The starting design was a 63-residue helical minibinder set against a bacterial DUF952 domain-containing protein. Every structure and binding outcome described here is a prediction from a modeled complex, not a measurement.

Target sequence: MHSVIYRLAEAHDWEAARTSGSFASTDLTAEGFIHCCTAAQIAAVANRYYQGYAMLVLLEIDEHRLSAPLRWEDLRQAGEAYPHVYGRIPYAAIRRRLLLRPGPDGRFTAPQRVPQTDPSGQYPTIQAT

Starting design: MTKEEMLAELRKIEAEAKKKGDTRLAGNVEAAILEVQDPDALKDIVAMYRRELEEGKPPKPSR

Predicted complex (target, then binder):
């Protein structure tokens, strides 16, 4: 029922998806999948990989509208799985777009308009283990 | 700077990025013009994108 994942994107990649009908970024080409996250993981990913960015676009993605495999993986073996999409994400799968900016200290927090629900309640049971 | 002046500066940054063929920066700047309403946020964004246009993207950790 509540089957959403999130992508922290640069605005130019979102604009390209608006015109082309599907979203991708350089990680798909370089690694074979698009890095996504849960609502609870947004701030950690933003602060780890996007320090120094003036703004990010947060894409809310409906898992059930994906056209490529979704896998929940812990490839760094850090004890936490992340959703990875093994192909382009259809524009129609993107439910909404939110602006994410760092605070005055340069750090990101999850926007107030993204619920911080328990990720285990939103994962497919087979992939969340 | 007024909000109008900050937006005009971002349009200049976008135009210069396009002239350099930097479509990543141009697209990111265009998004800021369209989406950011807070004048304090715009002030920071102008400074950051002006620096990026002139100096390039700051280094960051590998993924």
């Amino acid at each position: 029922m509540h089957s959403v994942i999130y992508r922290l994107a640069e605005a130019h990649d979102w604009e390209a998806a608006r015109t082309s009908g599907s979203f991708a970024s350089t990680d798909l080409t370089a690694e074979g999948f698009i890095h996504c996250c849960t609502a609870a993981q947004i701030a950690a990913v933003a602060n780890r990989y996007y320090q120094g960015y003036a703004m990010l676009v947060l894409l809310e993605i409906d898992e059930h509208r994906l056209s490529a495999p979704l896998r929940w993986e812990d490839l760094r073996q850090a004890g936490e799985a992340y959703p990875h999409v093994y192909g382009r994400i259809p524009y129609a799968a993107i439910r909404r777009r939110l602006l994410l900016r760092p605070g005055p200290d340069g750090r990101f927090t999850a926007p107030q308009r993204v619920p911080q629900t328990d990720p285990s309640g939103q994962y497919p049971t087979i992939q969340a283990t | 700077m007024t909000k109008e002046e900050m937006l005009a500066e971002l349009r200049k940054i976008e135009a210069e990025a396009k002239k350099k063929g930097d479509t990543r920066l141009a697209g990111n700047v265009e998004a800021a013009i369209l989406e950011v309403q807070d004048p304090d946020a715009l002030k920071d964004i102008v400074a950051m994108y002006r620096r990026e246009l002139e100096e390039g993207k700051p280094p960051k950790p590998s993924r």

On the binder's second helix, Arg24 formed a salt bridge with target Glu10 and rested on His12, while Asn28 hydrogen-bonded to Glu10 and the backbone of Ala11 and His12. Binder Glu35 paired with target Arg97. On the third helix, Ala41 and Ile45 lay against target Arg101, and Met48 and Tyr49 against target Ala54. The binder's tail ran past target Tyr53 and ended at target His35 and Tyr49.

When Tyr49Ile was applied to the binder's third helix, predicted binding stayed about the same. The tyrosine had leaned on target Ala54, whereas the isoleucine made no lasting contact. Binder Met48 picked up target Tyr53, while Ile45 and Lys57 lost some packing. The aromatic ring seemed dispensable, but replacing it brought no advantage, and the starting design remained the working design.

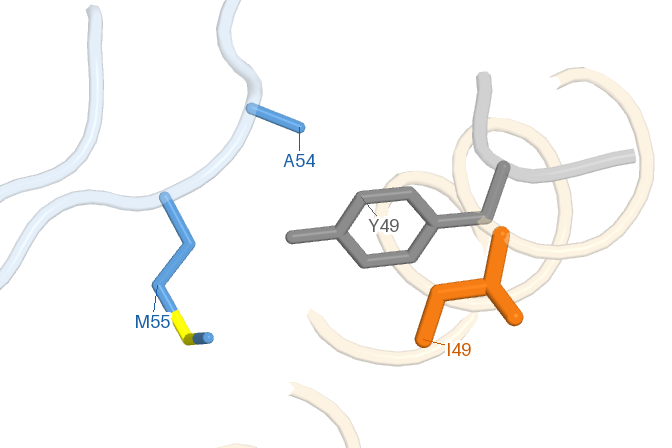
Tyr49Ile near target Ala54 and Met55, with the old side chain in gray, the new one in orange and target residues in blue. Here and below, any dashes link polar atoms that lie close in one sampled model; some don't hold up in repeat predictions, and the text doesn't count them.

The Ala32Lys variant was predicted to bind worse than the working design. Ala32, on the second helix, had only grazed target Met55, and with lysine there the complex could not be modeled reliably. A long, charged side chain may be hard to accommodate beside that nonpolar methionine. The alanine stayed.

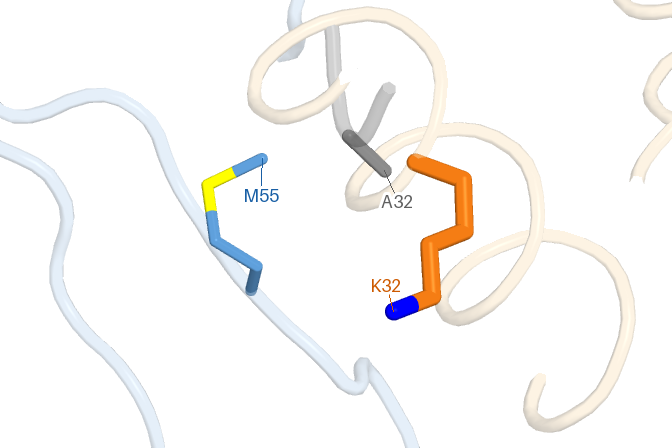
Ala32Lys beside target Met55.

A variant combining Arg24His and Glu35Trp was set against the working design, and its computed binding was comparable. His24 kept the packing on target His12 but lacked the salt bridge to Glu10. Trp35 gave up the salt bridge to target Arg97 and spread over Ala11, Trp14, Met55 and Val57. New hydrophobic contact may have offset the lost charge pairs, or neither change may have mattered much. Neither was kept.

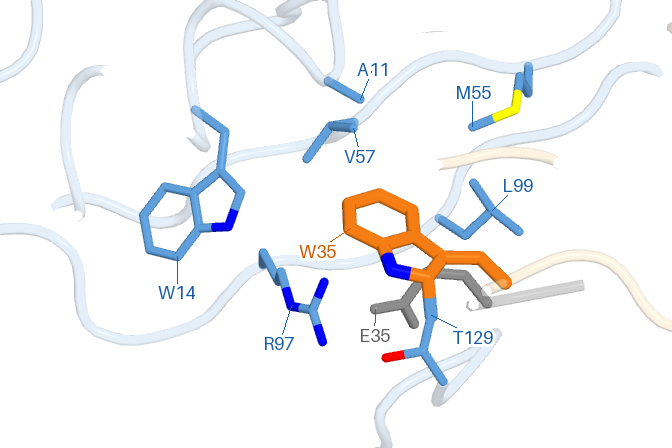
Glu35Trp among target Ala11, Trp14, Met55, Val57, Arg97 and Leu99.

With Arg24Asp and Asn28Ser applied together, binding was predicted to weaken. Both original residues had engaged target Glu10, and the variant found no dependable placement. Aspartate would bring a negative charge toward that glutamate, and serine is probably too short to reproduce the asparagine's hydrogen bonds. Either could have been responsible, and both were dropped.

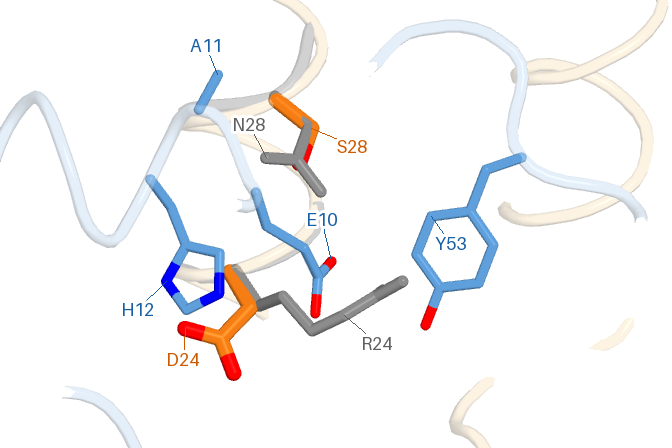
Arg24Asp and Asn28Ser laid onto the earlier design's pose, near target Glu10, Ala11, His12 and Tyr53.

The Ile45Gln variant performed worse than the working design in the predictions. Ile45, on the third helix, had rested against target Arg101, and the glutamine version gave no trustworthy binding geometry. Arginine has a hydrocarbon stretch beneath its charged tip, which a compact, branched isoleucine may suit better than a flexible polar amide. Ile45 was retained.

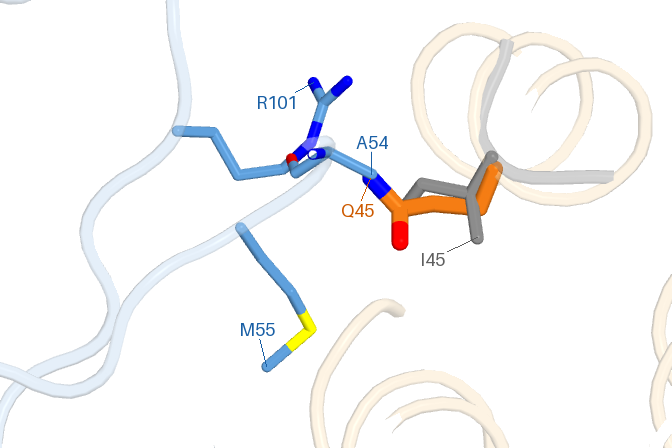
Ile45Gln laid onto the earlier design's pose, near target Ala54, Met55 and Arg101.

Compared with the working design, the variant carrying Glu35Asn and Arg63Trp had superior predicted binding. At the binder's C-terminus, Arg63 had touched target His35 and Tyr49 but sat close to the like-charged Arg7. Tryptophan removed that charge, packed against target His35, Cys36, Val45 and Tyr49, and made a backbone hydrogen bond to Arg76.

Meanwhile, Asn35 lost the salt bridge to target Arg97 and only brushed Leu99, and binder Lys57 lost its salt bridge to target Glu10. An aromatic ring settling onto a largely nonpolar patch is the more obvious explanation for the gain, but neither substitution was tested alone. Both entered the working design.

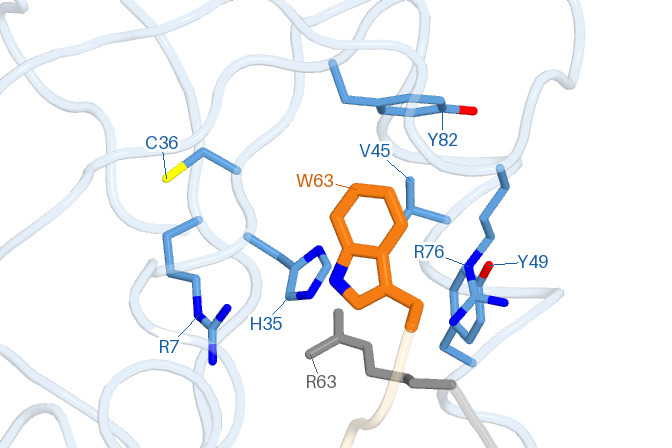
Arg63Trp among target Arg7, His35, Cys36, Val45, Tyr49, Arg76 and Tyr82.

When Ala41Met and Ile45Leu were introduced together, predicted binding weakened sharply. These third-helix positions had both lain against target Arg101, and the variant could not be placed with confidence. Methionine adds considerable bulk, and leucine moves the branch point of the side chain, so either might have spoiled a close fit. Staying hydrophobic was apparently not enough, and the pair was discarded.

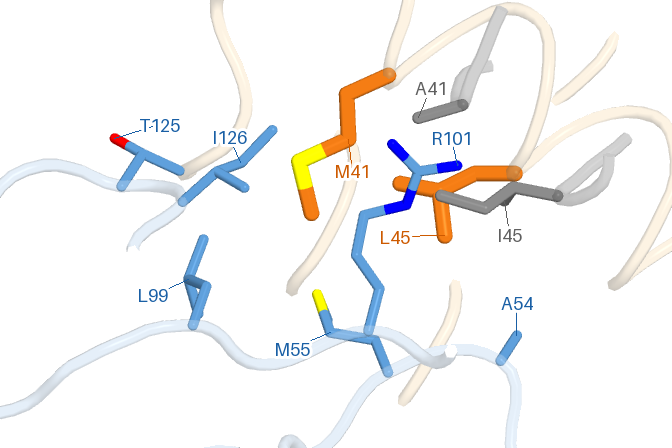
Ala41Met and Ile45Leu near target Ala54, Met55, Leu99, Arg101, Thr125 and Ile126.

The Ala31Met variant was predicted to bind far worse than the working design. Ala31, on the second helix, had made only glancing contact with target Ala11 and Met55, and methionine left the arrangement of the two proteins uncertain. A light contact need not mean spare room: the small alanine may be what lets this helix approach the target. It was left in place.

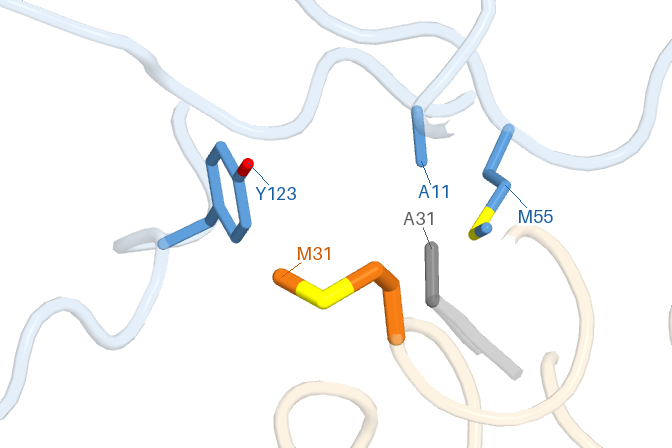
Ala31Met near target Ala11, Met55 and Tyr123.

Set against the working design, the Met48Ile variant showed far superior computed binding. Met48, on the third helix, had packed against target Gly52 and Ala54, and isoleucine kept only Ala54. Elsewhere, binder Leu34 and Asn35 reached the target's C-terminal Ile126, Gln127 and Thr129, while Trp63 lost touch with Cys36. A shorter, less flexible side chain may have seated the helix better, though the local contacts do not explain so large a gain. Ile48 joined the working design.

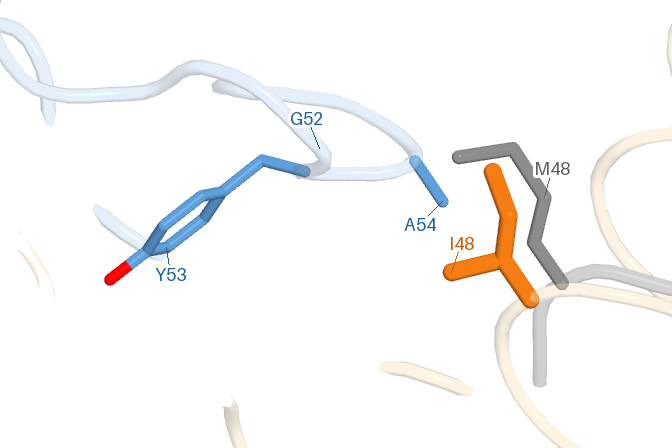
Met48Ile beside target Gly52, Tyr53 and Ala54.

When Asn28His was applied, binding was predicted to fall steeply. The asparagine had packed on target His12 while hydrogen-bonding to Glu10 and the backbone of Ala11 and His12. With histidine, no convincing complex emerged. A small amide can donate and accept hydrogen bonds in a geometry that a bulkier ring probably cannot copy, and Asn28 stayed.

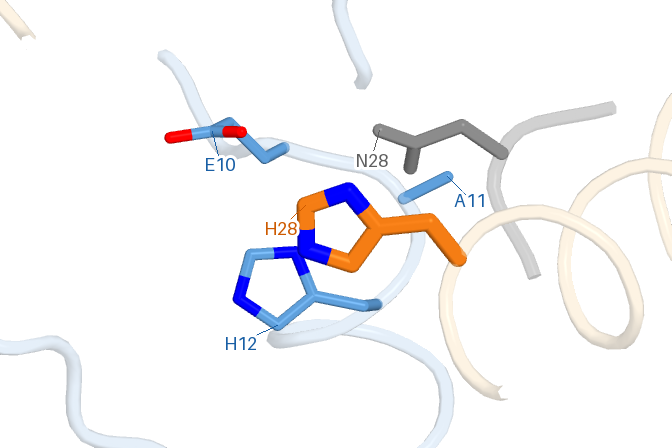
Asn28His beside target Glu10, Ala11 and His12.

The Lys60Ser variant performed on par with the working design in the predictions. In the binder's tail, lysine had lain against target Tyr50, and serine instead hydrogen-bonded to the backbone of target Tyr49. The contacts of binder Leu34 and Asn35 with the target's C-terminus also vanished at no evident cost, which suggests they had contributed little. Lys60 was kept.

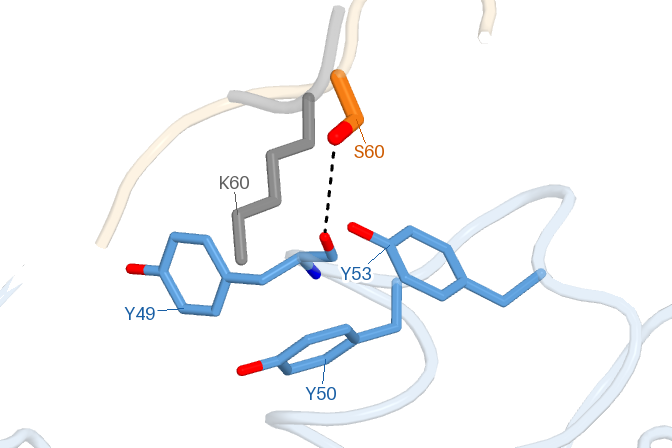
Lys60Ser near target Tyr49, Tyr50 and Tyr53.

The Lys57Ile variant was compared with the working design, and its predicted binding was essentially indistinguishable. Lys57, also in the tail, had regained its salt bridge with target Glu10 in the working design, whereas isoleucine held no persistent contact. Binder Lys60 now paired with target Glu10 and Asp13 and touched Thr26, so one lysine may have covered for the other. The substitution was not adopted.

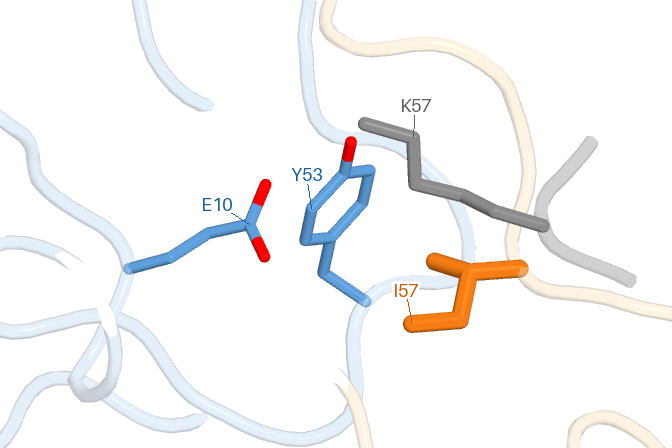
Lys57Ile near target Glu10 and Tyr53.

With Asn28Ala and Ala31Val applied together, predicted binding dropped greatly. Ala28 had none of the asparagine's hydrogen bonds and only skimmed target Ala11 and Met55. Val31 packed on those same residues, and binder Ala32 also settled against Met55, but binder Glu30 came close to the like-charged target Glu15. Extra nonpolar contact did not compensate, although the damage cannot be assigned to one substitution. Both were left behind.

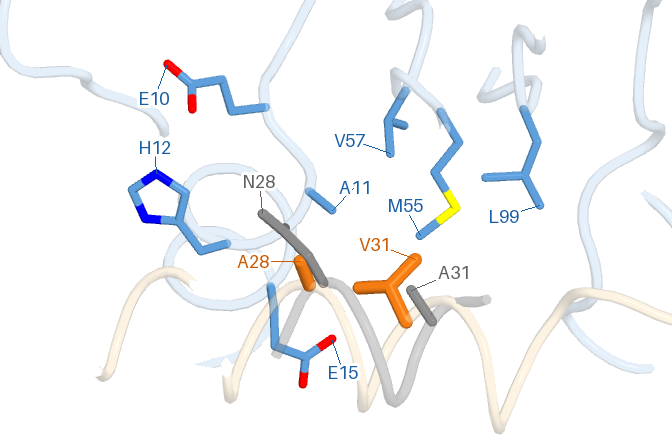
Asn28Ala and Ala31Val near target Glu10, Ala11, His12, Glu15, Met55, Val57 and Leu99.

The Glu54Arg variant was predicted to bind better than the working design. Neither side chain at this third-helix position made sustained contact with the target. Binder Pro58 gained packing on target Gly52, while Leu34 lost Thr129. The charge reversal may have altered how the nearby tail lay, but the contacts offer no clear explanation. Arg54 was carried forward.

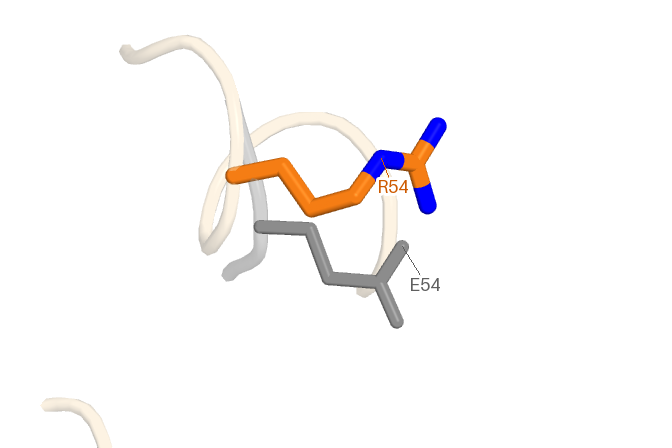
Glu54Arg, with no target residue close enough to be drawn.

Asn28His was then set against this updated working design, and its computed binding was far inferior. This time the histidine could be placed: it hydrogen-bonded to target Glu10 and packed on Glu10, Ala11 and Tyr53, but lacked the bonds to the backbone of Ala11 and His12. Binder Arg24 and Pro58 also lost packing, while Lys57 gained some. Since the Glu10 bond survived, the backbone bonds look like the asparagine's essential contribution. Asn28 again stayed.

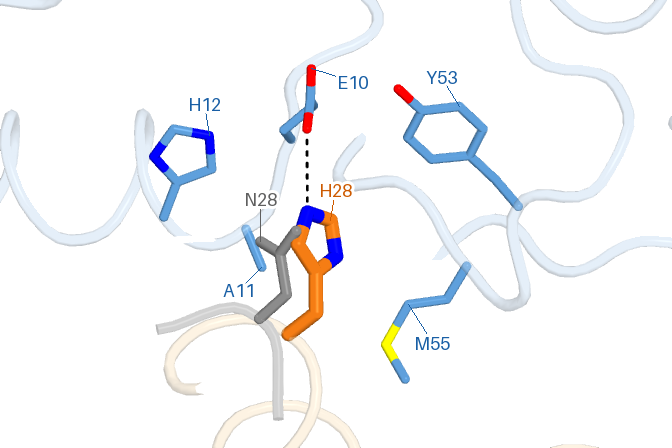
Asn28His among target Glu10, Ala11, His12, Tyr53 and Met55.

When Asn28His and Ala31Met were combined, binding was predicted to weaken drastically, and no reliable complex was obtained. Each had been harmful alone, and neither rescued the other. Two larger side chains a helical turn apart probably crowded the surface around target Ala11, and the working design kept both original residues.

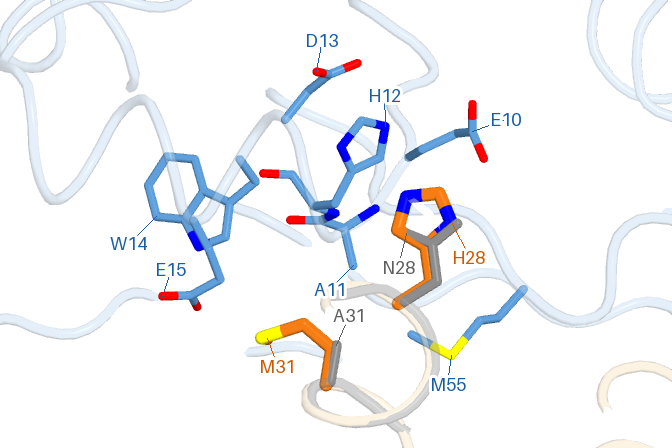
Asn28His and Ala31Met laid onto the earlier design's pose, near target Glu10, Ala11, His12, Glu15 and Met55.

The best design overall carried Glu35Asn, Met48Ile, Glu54Arg and Arg63Trp. Its interface was modeled with confidence, and it was predicted to bind far better than the starting design.

Final design: MTKEEMLAELRKIEAEAKKKGDTRLAGNVEAAILNVQDPDALKDIVAIYRRELREGKPPKPSW

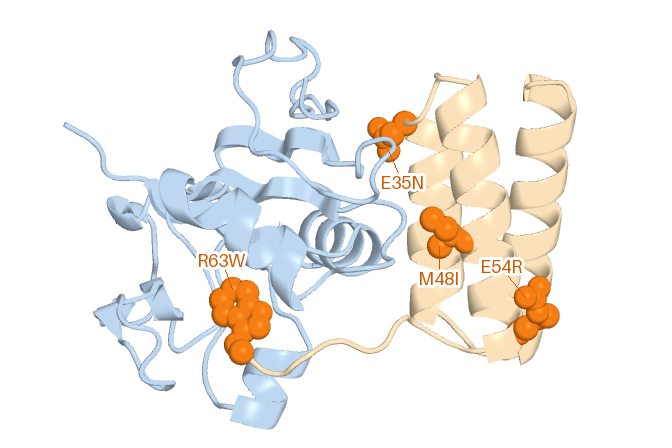
The whole final complex, with the target in pale blue, the binder in pale orange and the side chains that differ from the start as orange spheres.

For this target, the predictions favor asparagine at binder position 28, bonded to target Glu10 and the backbone of Ala11 and His12, with Arg24 alongside and small alanines at 31 and 32. On the third helix, they favor Ala41 and Ile45 against target Arg101, isoleucine at 48 against target Ala54, and arginine over glutamate at 54, despite its lack of direct contact. They also favor a tail that lays Pro58, Lys60 and Pro61 along the target's Tyr49-to-Tyr53 stretch and ends in tryptophan against target His35, Val45 and Tyr49, though that tryptophan was only tested with Asn35.

Binder positions 49, 57 and 60 each tolerated a substitution, and no individual salt bridge appeared indispensable. The changes to avoid, according to the predictions, are replacing Asn28, adding bulk at 31, putting a long charged side chain at 32, and disturbing the nonpolar fit against target Arg101.